# Side-chain replacements in a nanobody against a Toprim domain-containing protein

Target, a bacterial Toprim domain-containing protein: MEIEDRRAEQILEVIKALHEVNRLVPIIVEGKRDRRALRSLGITGEVILLHGGKTIYEFCEDILKQHERFILLLDRDERGEALQKILSSYLKGHYEEFSLFRNILKSLCQSDIKEIEDLPALLRRLTGKPVESPVCPPLE

Starting nanobody: QVQLVESGGALVQPGGSLRLSCAASGFTSKPLVFRWYRQAPGKEREWVAGMNLIAGTTSYEDSVKGRFTISRDDARNTVYLQMNSLKPEDTAVYYCNVESDSDYWGQGTQVTVSS

The predicted pose of the binder on its target:
Amino acid sequence: MEIEDRRAEQILEVIKALHEVNRLVPIIVEGKRDRRALRSLGITGEVILLHGGKTIYEFCEDILKQHERFILLLDRDERGEALQKILSSYLKGHYEEFSLFRNILKSLCQSDIKEIEDLPALLRRLTGKPVESPVCPPLE
Amino acid sequence: QVQLVESGGALVQPGGSLRLSCAASGFTSKPLVFRWYRQAPGKEREWVAGMNLIAGTTSYEDSVKGRFTISRDDARNTVYLQMNSLKPEDTAVYYCNVESDSDYWGQGTQVTVSS
Repeated sequence: MEIEDRRAEQILEVIKALHEVNRLVPIIVEGKRDRRALRSLGITGEVILLHGGKTIYEFCEDILKQHERFILLLDRDERGEALQKILSSYLKGHYEEFSLFRNILKSLCQSDIKEIEDLPALLRRLTGKPVESPVCPPLE
Repeated sequence: QVQLVESGGALVQPGGSLRLSCAASGFTSKPLVFRWYRQAPGKEREWVAGMNLIAGTTSYEDSVKGRFTISRDDARNTVYLQMNSLKPEDTAVYYCNVESDSDYWGQGTQVTVSS
């Protein structure tokens, strides 16, 4: 067993667990490319885009009208870390239950990628699959 | 113009089955996710089932899991909800929703489960 095969399996198991929680809990990402990446990984529930036109406060105020709990999956670059801190401040008490997803993915992806949009390509590389093949977790 | 047209809603006795259809047309961006929602009188709309149109994964709300099956027919550009072992609690207007560049909604089809 290659170490990279083990890491890919662990990432796919996290994505499987994320898919199950996401049935009921929306995921916040930075943009459409991040959402597309999650869709290519089999994520089916609601994904909310953090994008321009609103202050972060206005964005948080609006989503709290519709949702009580959130999964934060901002990018791990400098901008994404700054956005994470601001969102954490306004969404205090509404995201901490699911912080494990960001933390585990950070640990498993290390320095290989910093953006959610690159996760499908990382998994293809780690598993040796061709470009454009599906990388979603095994279904029950 | 994006159009979503639901059909197949009917009055049925408890324990019965129905198949709902959602015919989709007019998309200029590739659809990513298809969902069924339902809304009973006096209640908020609730999610029932979803299908990821990219990866093919599906998910179901716990109360319908094992009884409802979401599927698609790409040739007819139509998505279905097969509803078996229907209960009075399933009575609602059922809506289809498609995520592409935006979220699009159908007008709904009434399902009534009553003796």

The site on the target combined helical residues, mostly basic (H19, R23, K32, R35, R36, R39, S40), with a loop from G42 to E46, the strand residue V47, and loop residues near the C-terminus (S133, C136, P138, L139).

In the starting binder, CDR1 lay against target R39, CDR2 met R39, S40 and the following loop, CDR3 paired with target R35 and R39, and framework residues engaged target R23. Numbering is sequential along each chain and follows no antibody scheme. All structures and changes in binding were computed; none was measured. Each round modified the parent, the best design up to that point.

## Round 1: N52V and A55V

The CDR2 replacements N52V and A55V made predicted binding much weaker. Binder N52 had hydrogen-bonded to the backbone of target R39 and I43, while A55 only grazed the target. A valine side chain cannot form those bonds, a plausible cause, although the two replacements were not separated.

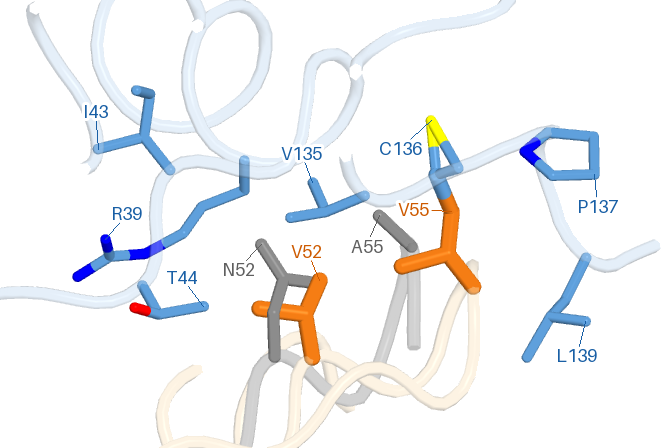
N52V and A55V near target R39, I43, T44 and C136, with old side chains gray, new ones orange and target residues blue. Here and below, any dashes link polar atoms that lie close in one sampled model; a bond that most other predictions lack is treated as absent in the text.

## Round 2: A55S

A55S alone also gave far weaker predicted binding. The alanine had sat at the edge of contact with target R39, S40, G42 and C136. An added hydroxyl may have lacked room or a partner there, but the variant could not be placed reliably enough to tell.

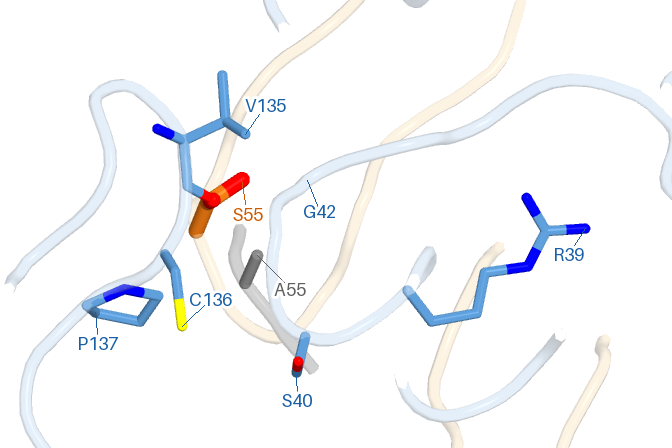
A55S beside target R39, S40, G42 and C136.

## Round 3: K30Y and S59Y

Predicted binding fell sharply with K30Y in CDR1 and S59Y in CDR2. Binder K30 had made no lasting contact, and S59 had rested against target R23. Either aromatic ring might have been hard to accommodate, but there was no dependable model to show which.

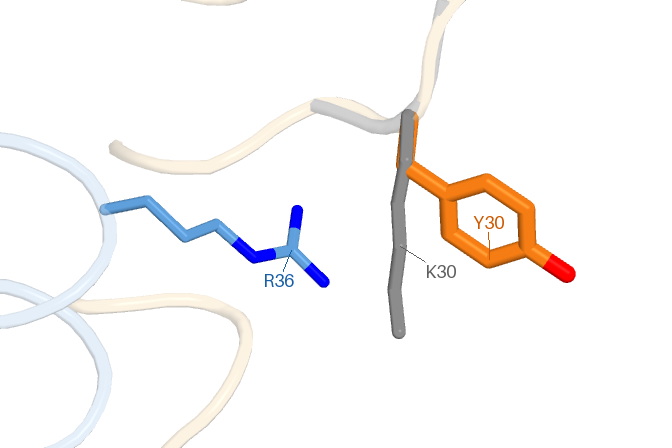
K30Y near target R36, overlaid on the parent's pose.

## Round 4: K30E and S59D

With K30E and S59D at the same positions, predicted binding became stronger. Binder E30 formed a salt bridge with target R36. D59 formed another with target R23, and both lay against and hydrogen-bonded to target H19.

Elsewhere, binder L32 lost its packing against target R39, binder T57 lost its hydrogen bonds to target G42 and T44, and binder D103 came near the like-charged target E46. Matching acids to a basic surface probably outweighed these costs, though neither replacement can take the credit alone. Both were carried forward.

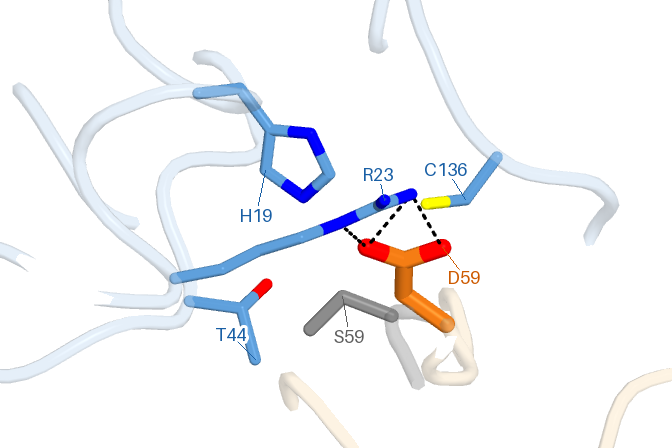
S59D with target H19, R23, T44 and C136.

## Round 5: E30W and G50S

Combining E30W with G50S in CDR2 left predicted binding much weaker than the new parent's. Tryptophan could not preserve the salt bridge to target R36, and serine added a side chain where G50 had just brushed target T44. Either could have mattered, and the variant's placement was uncertain.

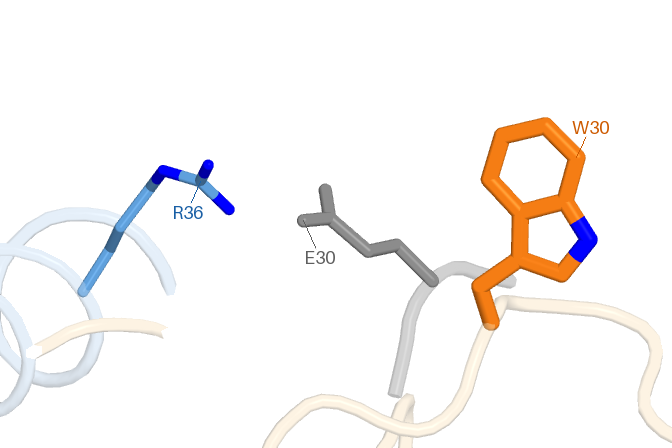
E30W near target R36, superimposed on the parent's pose.

## Round 6: E30D and R35E

Two CDR1 replacements, E30D and R35E, greatly weakened predicted binding. Binder R35 had been close to the like-charged target R39, so reversing its charge might seem helpful. However, it had also hydrogen-bonded to the backbone of target T44 and G45, and glutamate cannot replace arginine as a donor. The shorter D30 may also have struggled to reach target R36. No trustworthy structure was available to check either inference.

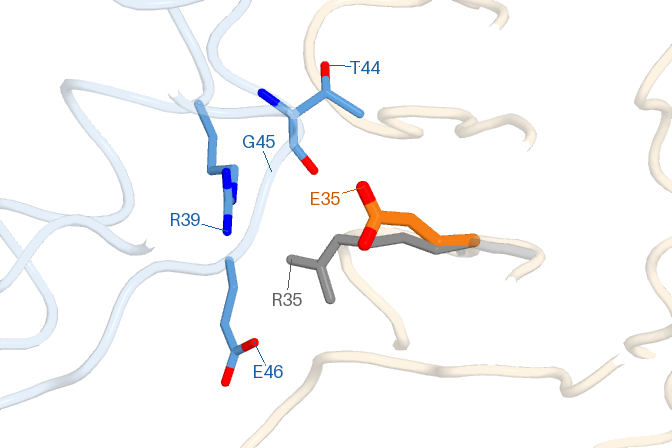
Binder R35E on the parent's pose, with target R39, T44, G45 and E46.

## Round 7: N52G and G56T

Predicted binding was weaker after N52G and G56T in CDR2. Glycine gave up the hydrogen bonds to target T44 and the backbone of R39 and I43, keeping only marginal contact with T44. T56 gained packing against target L139, and binder L32, V33 and T57 settled against target R39, T44 and G42, respectively. The extra packing apparently did not repay the lost hydrogen bonds.

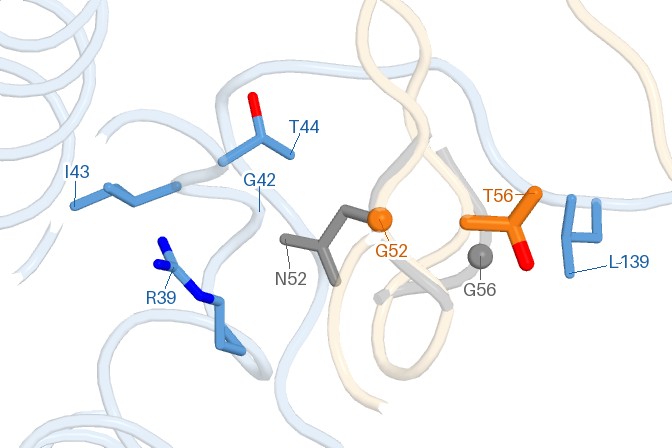
N52G and G56T among target R39, G42, I43, T44 and L139.

## Round 8: D59Y

The single replacement D59Y weakened predicted binding. The tyrosine lay against target T44, abandoning the salt bridge to R23 and the contacts with H19. Binder framework residue W47 also lost its packing with target R23, although L32 regained contact with target R39. This isolated comparison suggested that a small acid suited the H19 and R23 patch better than an aromatic ring.

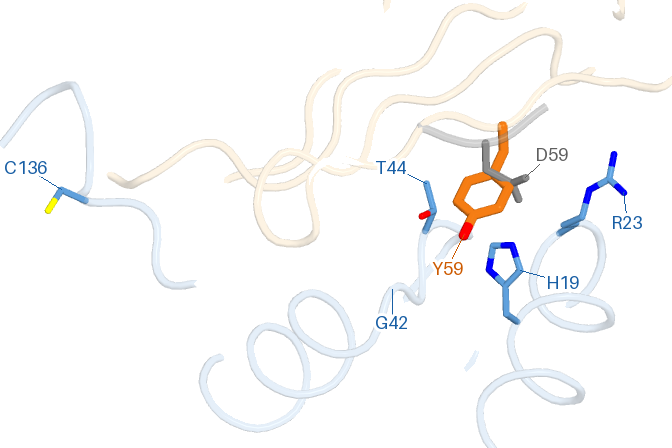
D59Y with target H19, R23, G42 and T44.

## Round 9: E99Y

In CDR3, E99Y produced much weaker predicted binding. Binder E99 had leaned on target R35 and formed a salt bridge with target R39. The variant had no convincing bound arrangement, but losing a negative charge between two arginines was a likely explanation.

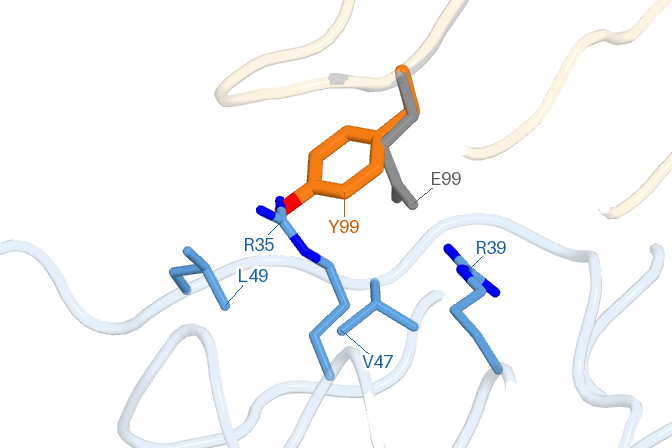
E99Y laid onto the parent's pose, near target R35, R39, V47 and L49.

## Round 10: D103P

D103P, also in CDR3, produced stronger predicted binding. The aspartate had been close to target E46, whereas proline made no persistent target contact. Binder D101 gained a backbone hydrogen bond to target R35, while framework D62 lost its salt bridge with target R23.

Relief of charge repulsion probably helped, and proline may also have steadied the loop. Even on a largely basic site, the value of an acid seemed to depend on its immediate neighbours. D103P joined K30E and S59D in the parent.

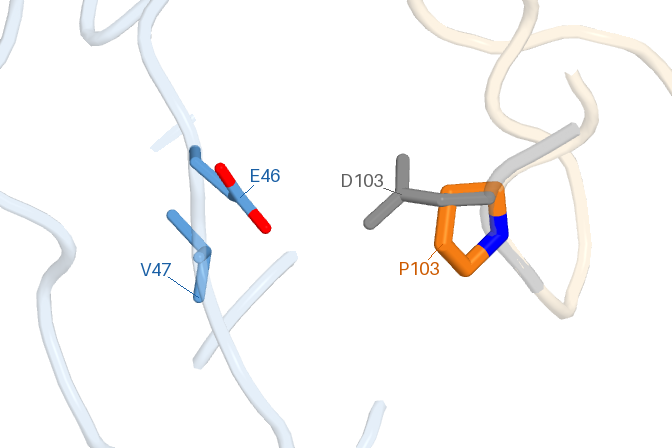
D103P beside target E46 and V47.

## Round 11: A55S and D101T

Against this parent, A55S with D101T in CDR3 was predicted to bind far more weakly. Binder D101 had formed a salt bridge with target K32, which neutral threonine could not keep. Since A55S had already been damaging by itself, the decline could not be assigned to that lost charge.

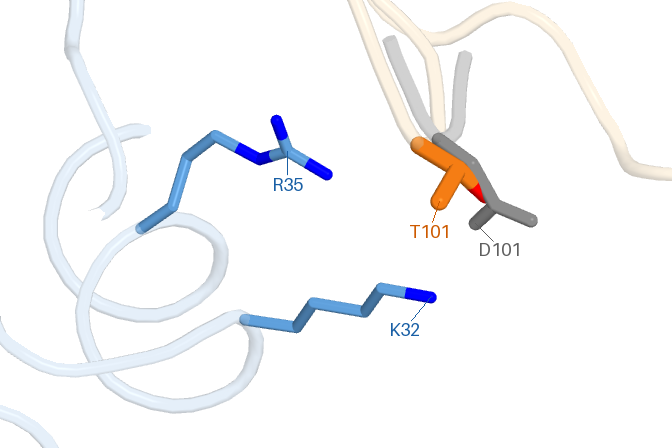
D101T overlaid on the parent's pose, with target K32 and R35.

## Round 12: I54P and D59Y

A large drop in predicted binding followed I54P and D59Y in CDR2. Binder I54 had packed against target R39 and S40, and proline would both shrink that surface and constrain the backbone. D59Y again removed the acid facing target H19 and R23. The drop exceeded that in round 8, hinting at a cost from proline, although the parents differed and this complex was poorly defined.

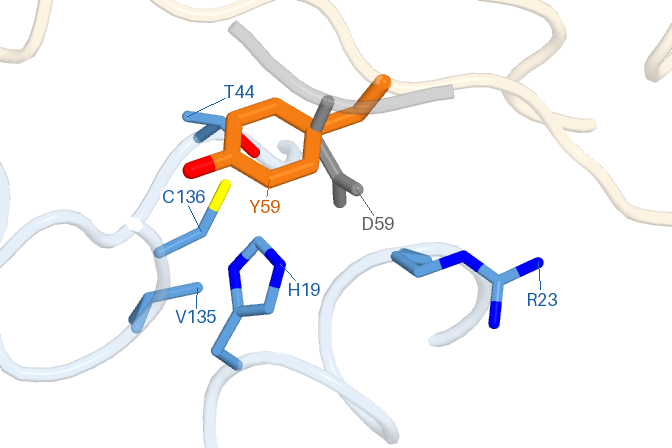
D59Y near target H19, R23, T44 and C136.

## Round 13: L32P and M51E

L32P in CDR1 and M51E in CDR2 together made predicted binding much weaker. Binder L32 had only skimmed target R36, as M51 had target T44, so the contacts did not explain the result. A proline or a new charge might have disturbed the nanobody's own loop structure.

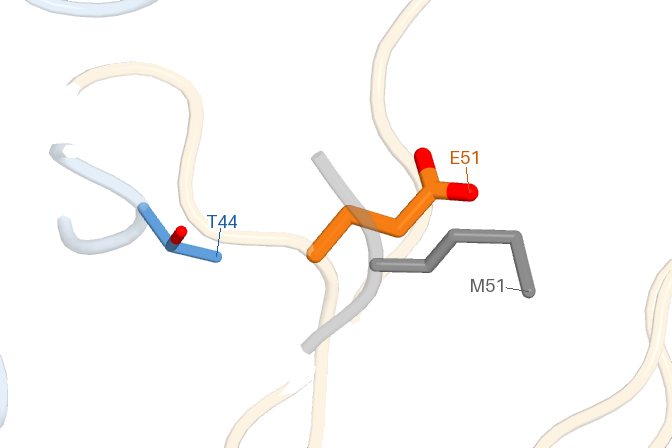
M51E near target T44, placed on the parent's pose.

## Round 14: N52Y and T58M

Predicted binding weakened greatly with N52Y and T58M in CDR2. Binder T58 had been peripheral, lightly touching target C136 and L139. A bulky tyrosine was unlikely to reproduce the hydrogen bonds from N52 to the backbone of target R39 and I43. Valine, glycine and tyrosine at position 52 had now all accompanied losses, though always alongside another replacement.

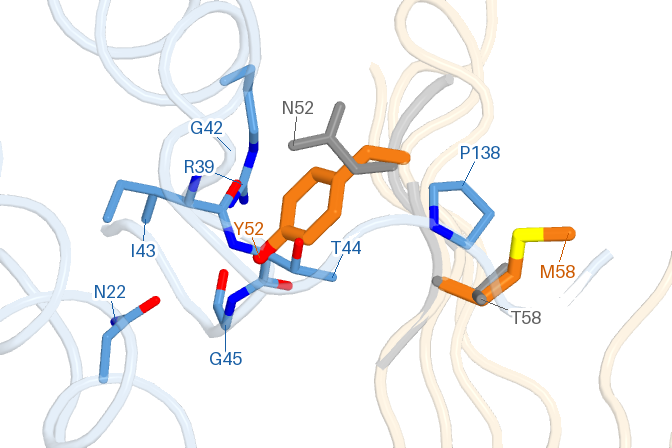
N52Y and T58M with target R39, I43, T44 and P138.

## Round 15: S100T and D101S

The CDR3 pair S100T and D101S gave far weaker predicted binding. Both original residues had used their backbones to hydrogen-bond to target R35, and D101 had paired with target K32. Serine removed that charge, and branched threonine may have shifted the backbone, but the model was too uncertain to distinguish these effects.

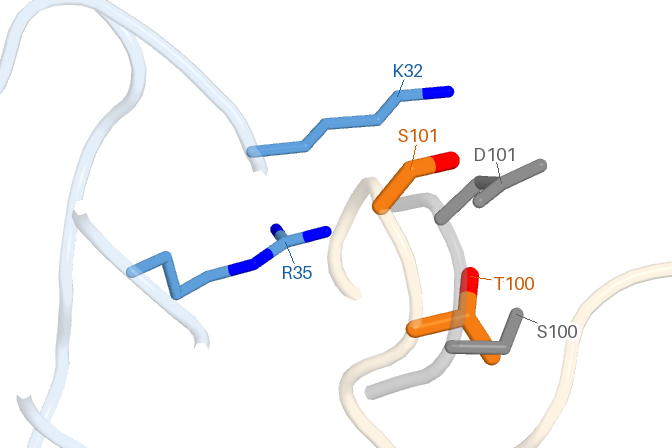
S100T and D101S on the parent's pose, beside target K32 and R35.

## Round 16: G56L and D101N

With G56L in CDR2 and D101N in CDR3, predicted binding was again much weaker. Binder G56 had made only glancing contact with target P138, and leucine might have crowded or strained the loop. Asparagine kept roughly the shape of D101 without its charge for target K32. Losing that charge was common to all three D101 variants, but none tested it alone.

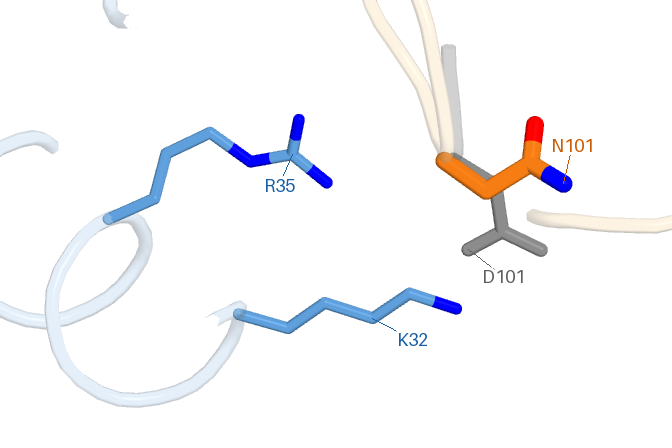
D101N superimposed on the parent's pose, near target K32 and R35.

## The final design

The best design came from round 10 and carried K30E, S59D and D103P. It was predicted to bind more strongly than the starting nanobody, with moderate confidence in the modelled interface.

Final sequence: QVQLVESGGALVQPGGSLRLSCAASGFTSEPLVFRWYRQAPGKEREWVAGMNLIAGTTDYEDSVKGRFTISRDDARNTVYLQMNSLKPEDTAVYYCNVESDSPYWGQGTQVTVSS

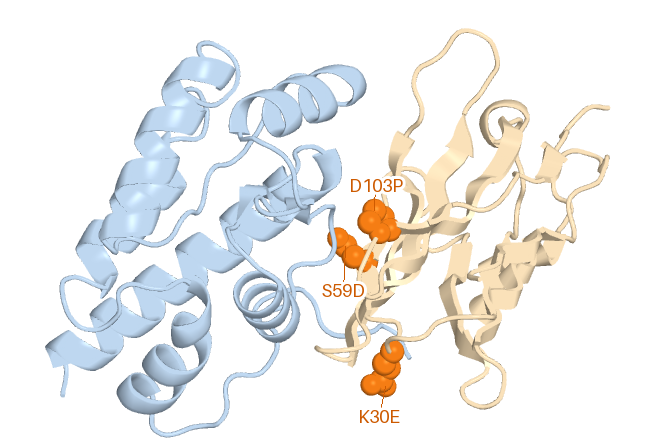
The whole final complex, with the target pale blue, the binder pale orange and the side chains that differ from the start as orange spheres.

## What this target wants from a binder

The predictions favored acids placed against particular basic residues: binder D59 at target H19 and R23, E99 at target R35 and R39, and D101 at target K32. Single replacements supported D59 and E99, at least over tyrosine, while the evidence for D101 came from pairs. E30 was less certain, since it arrived with D59 and its salt bridge to target R36 was not among the final model's steady contacts.

They also favored hydrogen-bond donors facing the target backbone, with binder N52 at target R39 and I43, and binder R35 at target T44 and G45. Hydrophobic side chains completed the modelled interface: binder V33 and I54 against target R39, and W47 against target R23.

Near target E46, neutral proline was preferred to aspartate at binder position 103, and at position 55 alanine was preferred to serine. The predictions argued against placing an acid beside E46, trading salt bridges for aromatic bulk, giving up hydrogen bonds to the target backbone, or assuming that a residue with little target contact is free to change.